# Side-chain swaps in a minibinder against a PF12668 family protein

Target, a PF12668 family protein from Bacillota: MLNELIFFEVRIFRMFCEKLQVSSADTNKLFETYGVWKYIEDTYDMLSLSSDECAVNDIVEMLKINGVKLEGVVCNKLEAVTDKSTEQERFCADLILTDAIMDMADEEGISWQETRHKILNPEAYKALYDFEAGLWETGPDYFRYFYKTCSINESKL

Starting binder: QEIIKKDRYSFLKKQLIAWTEYSAFKYSKFSEDFNPNELKKDLKEVFKSFIERFFDNDDDDDDDDEFSDKSEDELLEEVEDEIDEIVEEFIENQ

Folding the sequences together gives this model.
Amino acid sequence: MLNELIFFEVRIFRMFCEKLQVSSADTNKLFETYGVWKYIEDTYDMLSLSSDECAVNDIVEMLKINGVKLEGVVCNKLEAVTDKSTEQERFCADLILTDAIMDMADEEGISWQETRHKILNPEAYKALYDFEAGLWETGPDYFRYFYKTCSINESKL
Amino acid sequence: QEIIKKDRYSFLKKQLIAWTEYSAFKYSKFSEDFNPNELKKDLKEVFKSFIERFFDNDDDDDDDDEFSDKSEDELLEEVEDEIDEIVEEFIENQ
């Protein structure tokens, strides 16, 4: 159950960033400021029954109603992903991130929401979704190692 | 590197299950032309490609991998059987 909610949030967050052409750091700020994370978590049973695209559109509408200007974003021209290799890359990256959030939260003894906040802001998130870098072919243990290496301290490999 | 190799092996089955269940849900609910046999075929092609890359990228001096004791063909057969089981169970529970 918890994995399903985190996985849903990871997918919706990515799709929002793609649709609105907004960085993960800026998107995370929007989601925290306007209570989007709470909205998703409070309504998960209903949202998860709709398509992911519908969920993203609901969030965009919620932000617009609250007066958020989505200036500088390209009007989304992307349809649902139809290229199998592109869908695979996104799916694998989403699942890696989901498990990394779970595993880091368990390891550090903190909430997964706190871990989500940390992991969505830094360059490691960007690297995971830069599919030419190949991190999507790895797994959550390596991605956690990569994240820690990118953060503050260099550590041995 | 060895960390990456072990991580990929342990994660493969989780990817298979998650992708198959998500795809079955997505296409059964939102596709006008849902065909379970085409879904199975498409998933098998995806995972075949993934497994082939897995073995091509493997540095073959490895004697001690936890999940590399199976040949590529054995892993393919297991994956294909798992895809069939998951899709059929999903359909039964609809």

Every structure and binding outcome here comes from computation rather than experiment.

## Around the target's Phe91

Candidate 1 makes the swaps A18Y, Y22Q and D42Q. Binder Ala18 packs against target Phe91 and Leu95. Binder Tyr22 rests on target Arg11 and Phe91 and hydrogen-bonds to Asp52, while binder Asp42 forms a salt bridge with target Lys84. Against the target, the variant is predicted to perform worse than the parent sequence, here the starting binder. No reliable pose emerges, though losing both a ring and a charge pair may contribute.

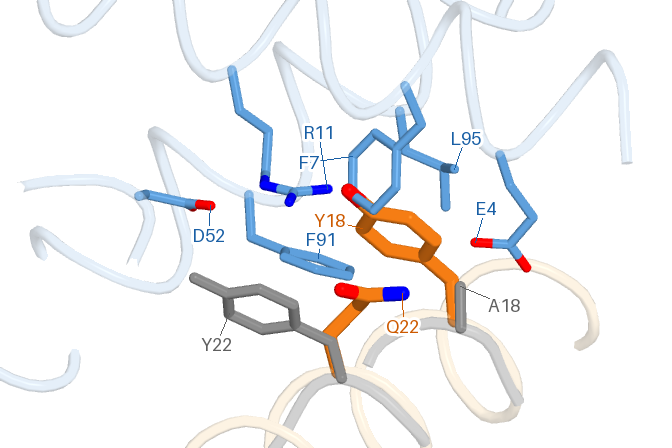
A18Y and Y22Q overlaid on the earlier pose near target Arg11, Asp52, Phe91 and Leu95, with old side chains gray, new ones orange and target residues blue. Throughout, dashed lines are the polar contacts of just the one model drawn; only those that persist from model to model count as bonds in the text.

Candidate 2 combines Y22Q with E45K and V46R. Binder Glu45 has no steady partner, and Val46 only grazes target Gln88. Versus the parent sequence, it is expected to bind worse. Its placement is uncertain; removing the Tyr22 ring is a shared suspect with candidate 1.

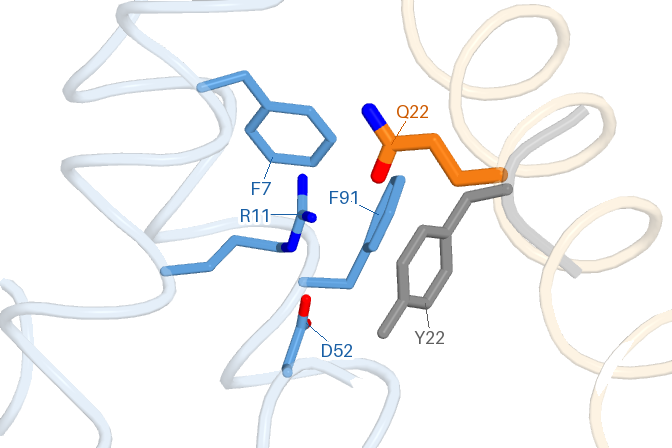
Y22Q overlaid on the earlier pose near target Arg11, Asp52 and Phe91.

## From target Leu95 to Tyr142, and neighboring contacts

Candidate 3 carries I3Y, R8K and F11H. Binder Ile3 brushes target Tyr142. Binder Arg8 lies against target Glu137 and Thr138, hydrogen-bonding to the Glu137 backbone, and binder Phe11 sits on target Leu95, Ile96, Asp99 and Pro140. The computed binding call is a loss. The complex is poorly defined, but histidine may cover this largely nonpolar patch less well.

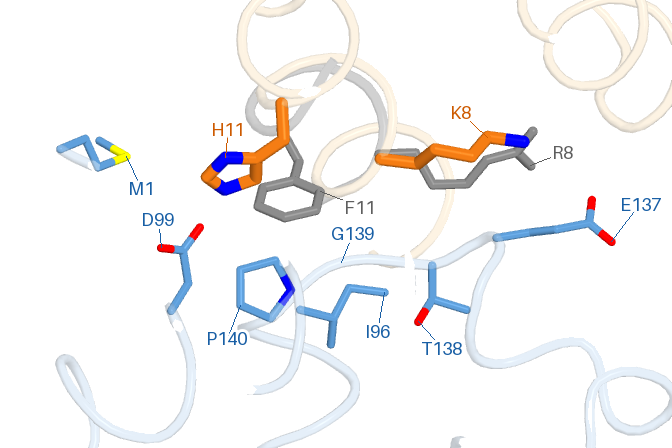
F11H and R8K beside target Ile96, Asp99, Glu137 and Pro140.

Candidate 4 tries I4P, F11Y and R53K. Besides Phe11, these replace binder Ile4, which packs on target Tyr142, and binder Arg53, which leans on target Trp136 and pairs with Glu137. The modelled complex binds less tightly than the parent sequence's. There is no dependable pose to inspect, although proline could disturb the binder's first helix.

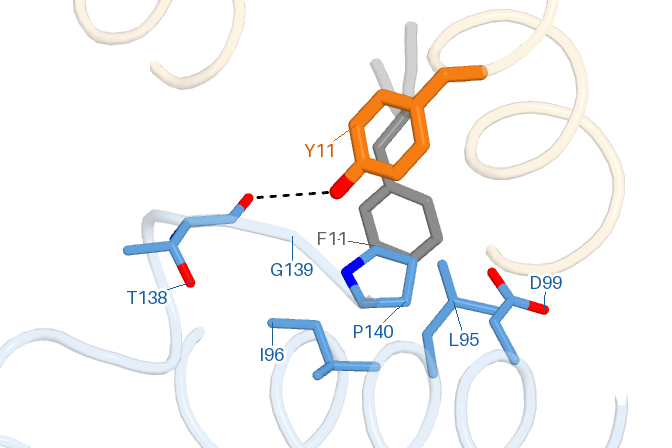
F11Y among target Leu95, Ile96, Asp99 and Pro140.

Candidate 5 brings I4L, Y22F and R53L, changing the binder's contacts with target Tyr142, Asp52 and Glu137, among others. Predicted binding is worse than that of the parent sequence. The docking is unresolved. Phenylalanine lacks the hydroxyl for a hydrogen bond and leucine cannot form a salt bridge, so either could matter.

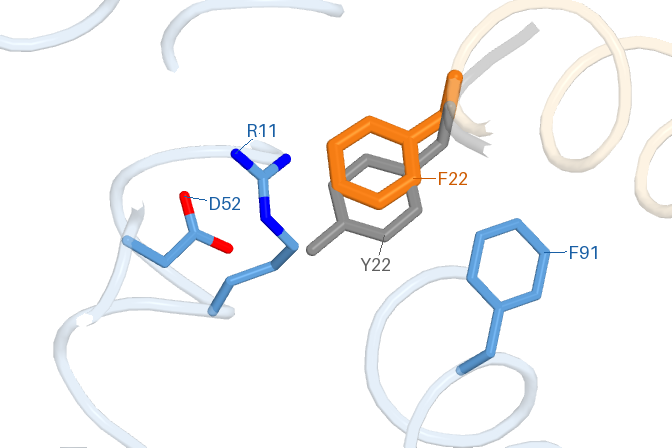
Y22F near target Arg11, Asp52 and Phe91.

Candidate 6 has D7E, R8W and R53L. Binder Asp7 hydrogen-bonds to the backbone of target Gly139, Asp141 and Tyr142, despite Asp141's like charge; both arginines contact target Glu137. Against the target, this variant is predicted to do worse than the parent sequence. No clear arrangement appears, but removing two positive charges beside a glutamate is a plausible cost.

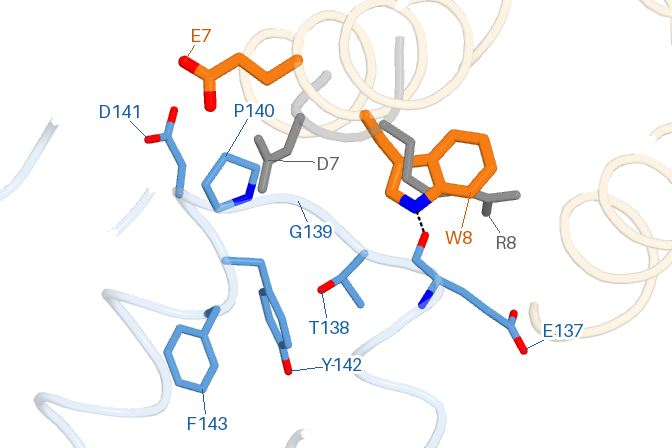
D7E and R8W along target Glu137 to Phe143.

## Across the binder's contact face

Candidate 7 applies R8L, F11M and Y22R, at binder residues touching target Glu137, Leu95 and Phe91, respectively. Versus the parent sequence, it binds worse in the prediction. With no trustworthy pose, the loss of two aromatic rings is only a possible explanation.

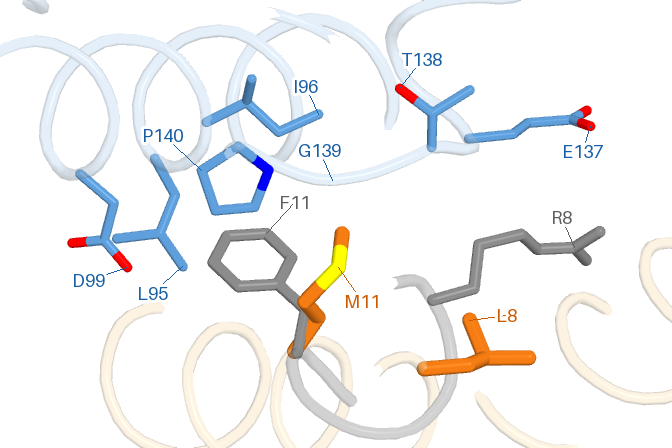
F11M and R8L overlaid on the earlier pose near target Leu95, Ile96, Glu137 and Pro140.

Candidate 8 introduces R8P, F30Y and R53E. Binder Phe30 packs against target Ser50 and Ser51, while the arginines engage target Glu137. The predicted binding call is a loss. The binder's position is unclear; proline may strain its helix, and the new glutamate could repel target Glu137.

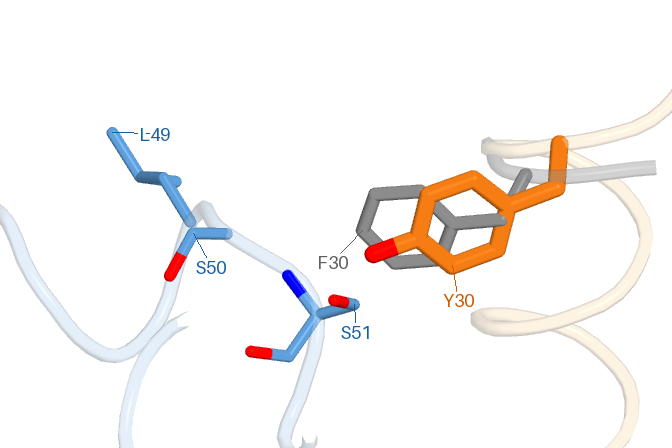
F30Y beside target Leu49, Ser50 and Ser51.

Candidate 9 joins I4M, R8Q and F30V, where the binder meets target Tyr142, Glu137 and the Ser50 loop. The complex is expected to hold less tightly than the parent sequence's. No convincing model identifies a cause, though every Arg8 replacement so far removes its guanidinium group, a versatile hydrogen-bond donor.

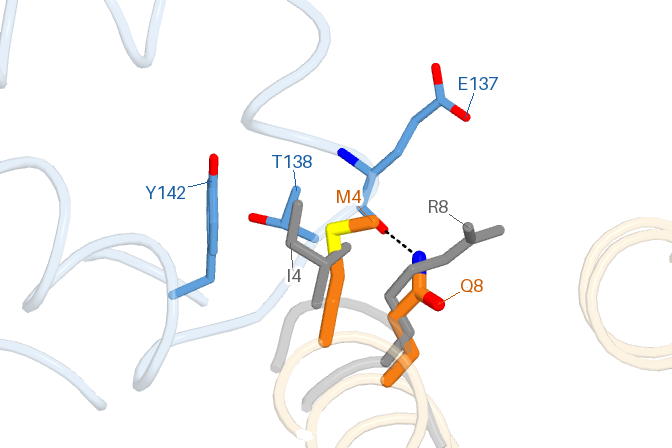
R8Q and I4M near target Glu137, Thr138 and Tyr142.

Candidate 10 uses D7S, V46D and R53Y. The original binder residues hydrogen-bond around target Gly139, skim Gln88, and contact Trp136 and Glu137, respectively. Computed binding is worse than that of the parent sequence. The pose is again uncertain, leaving the loss unexplained.

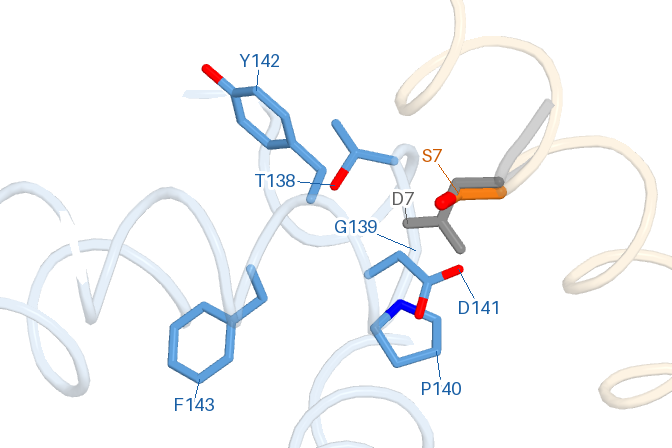
D7S beside target Gly139, Pro140, Asp141 and Tyr142.

## The target helix from Lys84 to Asp99

Candidate 11 contains D7N, F11Y and Q15M. Binder Asp7 holds the target backbone around Gly139, and binder Phe11 and Gln15 both touch target Leu95. Against the target, the variant is predicted to perform worse than the parent sequence. No firm placement is available to separate the three swaps' effects.

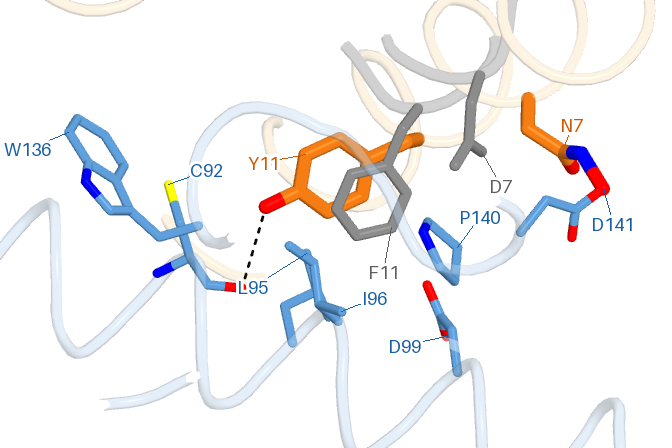
F11Y and D7N near target Leu95, Ile96, Asp99 and Asp141.

Candidate 12 makes F11Y, A18E and F47N. Binder Phe11 covers the patch around target Ile96, Ala18 touches target Phe91 and Leu95, and binder Phe47 has no steady partner. Versus the parent sequence, it is predicted to bind far better, and it becomes the new parent sequence.

The pose shifts. Binder Tyr11 packs on target Ile96, Asp99, Gly139 and Pro140, and hydrogen-bonds to Asp99 and the backbone of Leu95 and Ile96. Binder Glu18 touches target Phe91, and binder Asn47 hydrogen-bonds to target Gln88. Binder Gln15 gains a bond to the target's Cys92 backbone, while Asp7 loses those to target Gly139 and Asp141. The new hydrogen bonds may anchor the binder, but F11Y also appears in candidates 4 and 11, so its value seems to depend on the accompanying swaps.

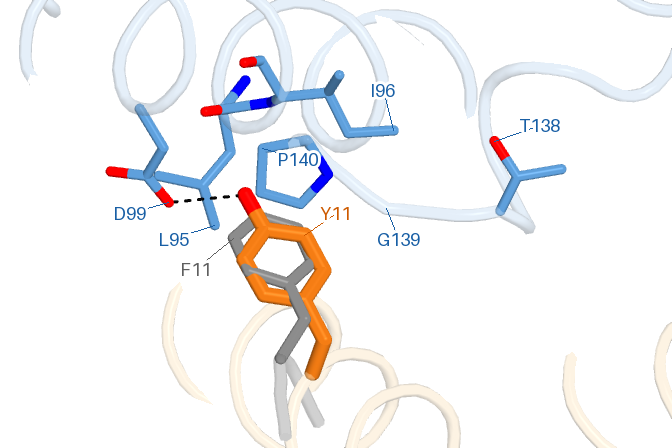
F11Y with target Leu95, Ile96, Asp99, Gly139 and Pro140.

Candidate 13 tries Y11L, Y27I and D42E. Binder Tyr11 makes the bonds just described, Tyr27 packs on target Ala80 and Lys84, and Asp42 pairs with that lysine. The computed binding call is a large loss. In a shifted pose, binder Leu11 touches only target Thr138 and Gly139, and binder Ile27 and Glu42 have no steady partners. Loosening two anchoring sites probably explains the drop; even glutamate, with the same charge as aspartate, does not keep the salt bridge here.

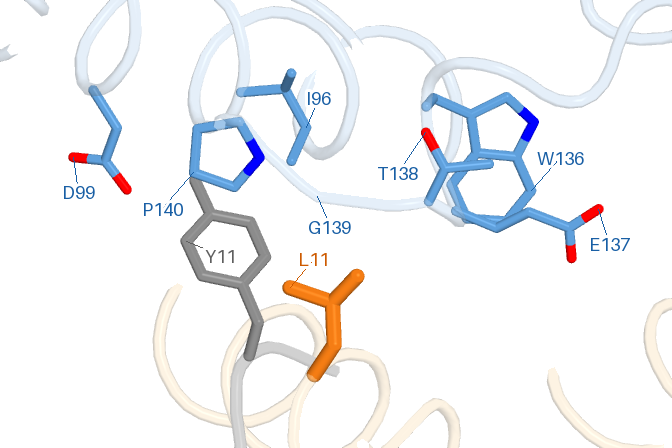
Y11L near target Ile96, Asp99, Thr138 and Gly139.

Candidate 14 carries L12N, S23M and S71G, all at binder positions without steady target contacts. The modelled complex binds more tightly than the parent sequence's, so all three swaps carry forward. Binder Asn12 hydrogen-bonds to the target's Glu137 backbone, Met23 packs on target Lys84 and Glu87, and Gly71 makes no steady contact. Binder Arg8, Phe50 and Arg53 also gain contacts with target Glu137. A polar donor for exposed backbone and a longer side chain for packing could both help, though neither is tested alone.

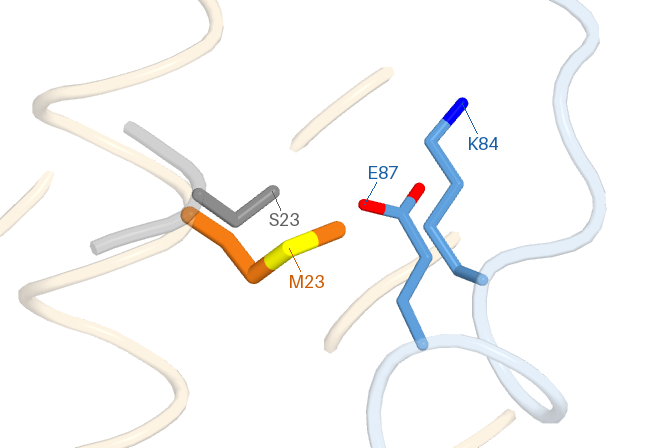
S23M beside target Lys84 and Glu87.

Candidate 15 combines V46E, D69K and N93L. Binder Val46 now packs against target Lys84, Ser85 and Gln88; binder Asp69 and Asn93 have no steady partners. Predicted binding is far worse than that of the parent sequence. Binder Glu46 only skims target Gln88, binder Trp19 and Met23 lose target Lys84, and the other two new residues stay out of steady contact. The site may prefer a compact nonpolar residue, consistent with the V46R and V46D candidates, although each includes other swaps.

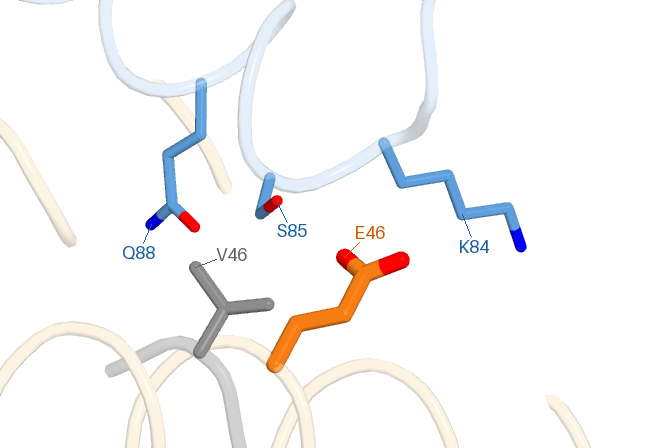
V46E near target Lys84, Ser85 and Gln88.

## What the target asks of a binder

Candidate 14 is the best overall, with a confidently modelled interface and far better predicted binding than the start. It retains F11Y, L12N, A18E, S23M, F47N and S71G.

Its sequence: QEIIKKDRYSYNKKQLIEWTEYMAFKYSKFSEDFNPNELKKDLKEVNKSFIERFFDNDDDDDDDDEFSDKGEDELLEEVEDEIDEIVEEFIENQ

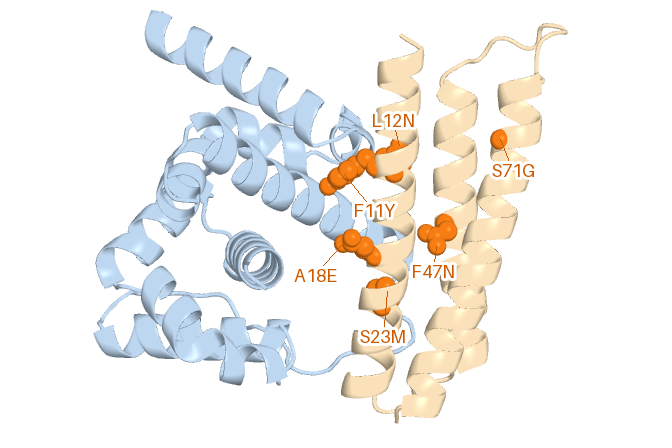
The whole final complex, with the target pale blue, the binder pale orange and side chains that differ from the start as orange spheres.

The predictions favor a ring that also hydrogen-bonds at binder position 11, facing target Leu95, Ile96 and Asp99, together with Glu18 against target Phe91 and Asn47 bonding to target Gln88. Binder Trp19 and Tyr22 add aromatic packing on target Phe91, and binder Phe30 covers target Ser50 and Ser51.

Around target Lys84, they favor packing from binder Met23, Tyr27 and Val46, plus a salt bridge from the short Asp42. Near target Glu137, they favor backbone hydrogen bonds from binder Arg8 and Asn12 and a positive charge from Arg53.

They disfavor combinations that remove the rings at binder positions 11, 22 or 27, replace either of those arginines, put proline in the first helix, or place a charge at position 46. Because every candidate changes three residues, these preferences remain inferences about each position.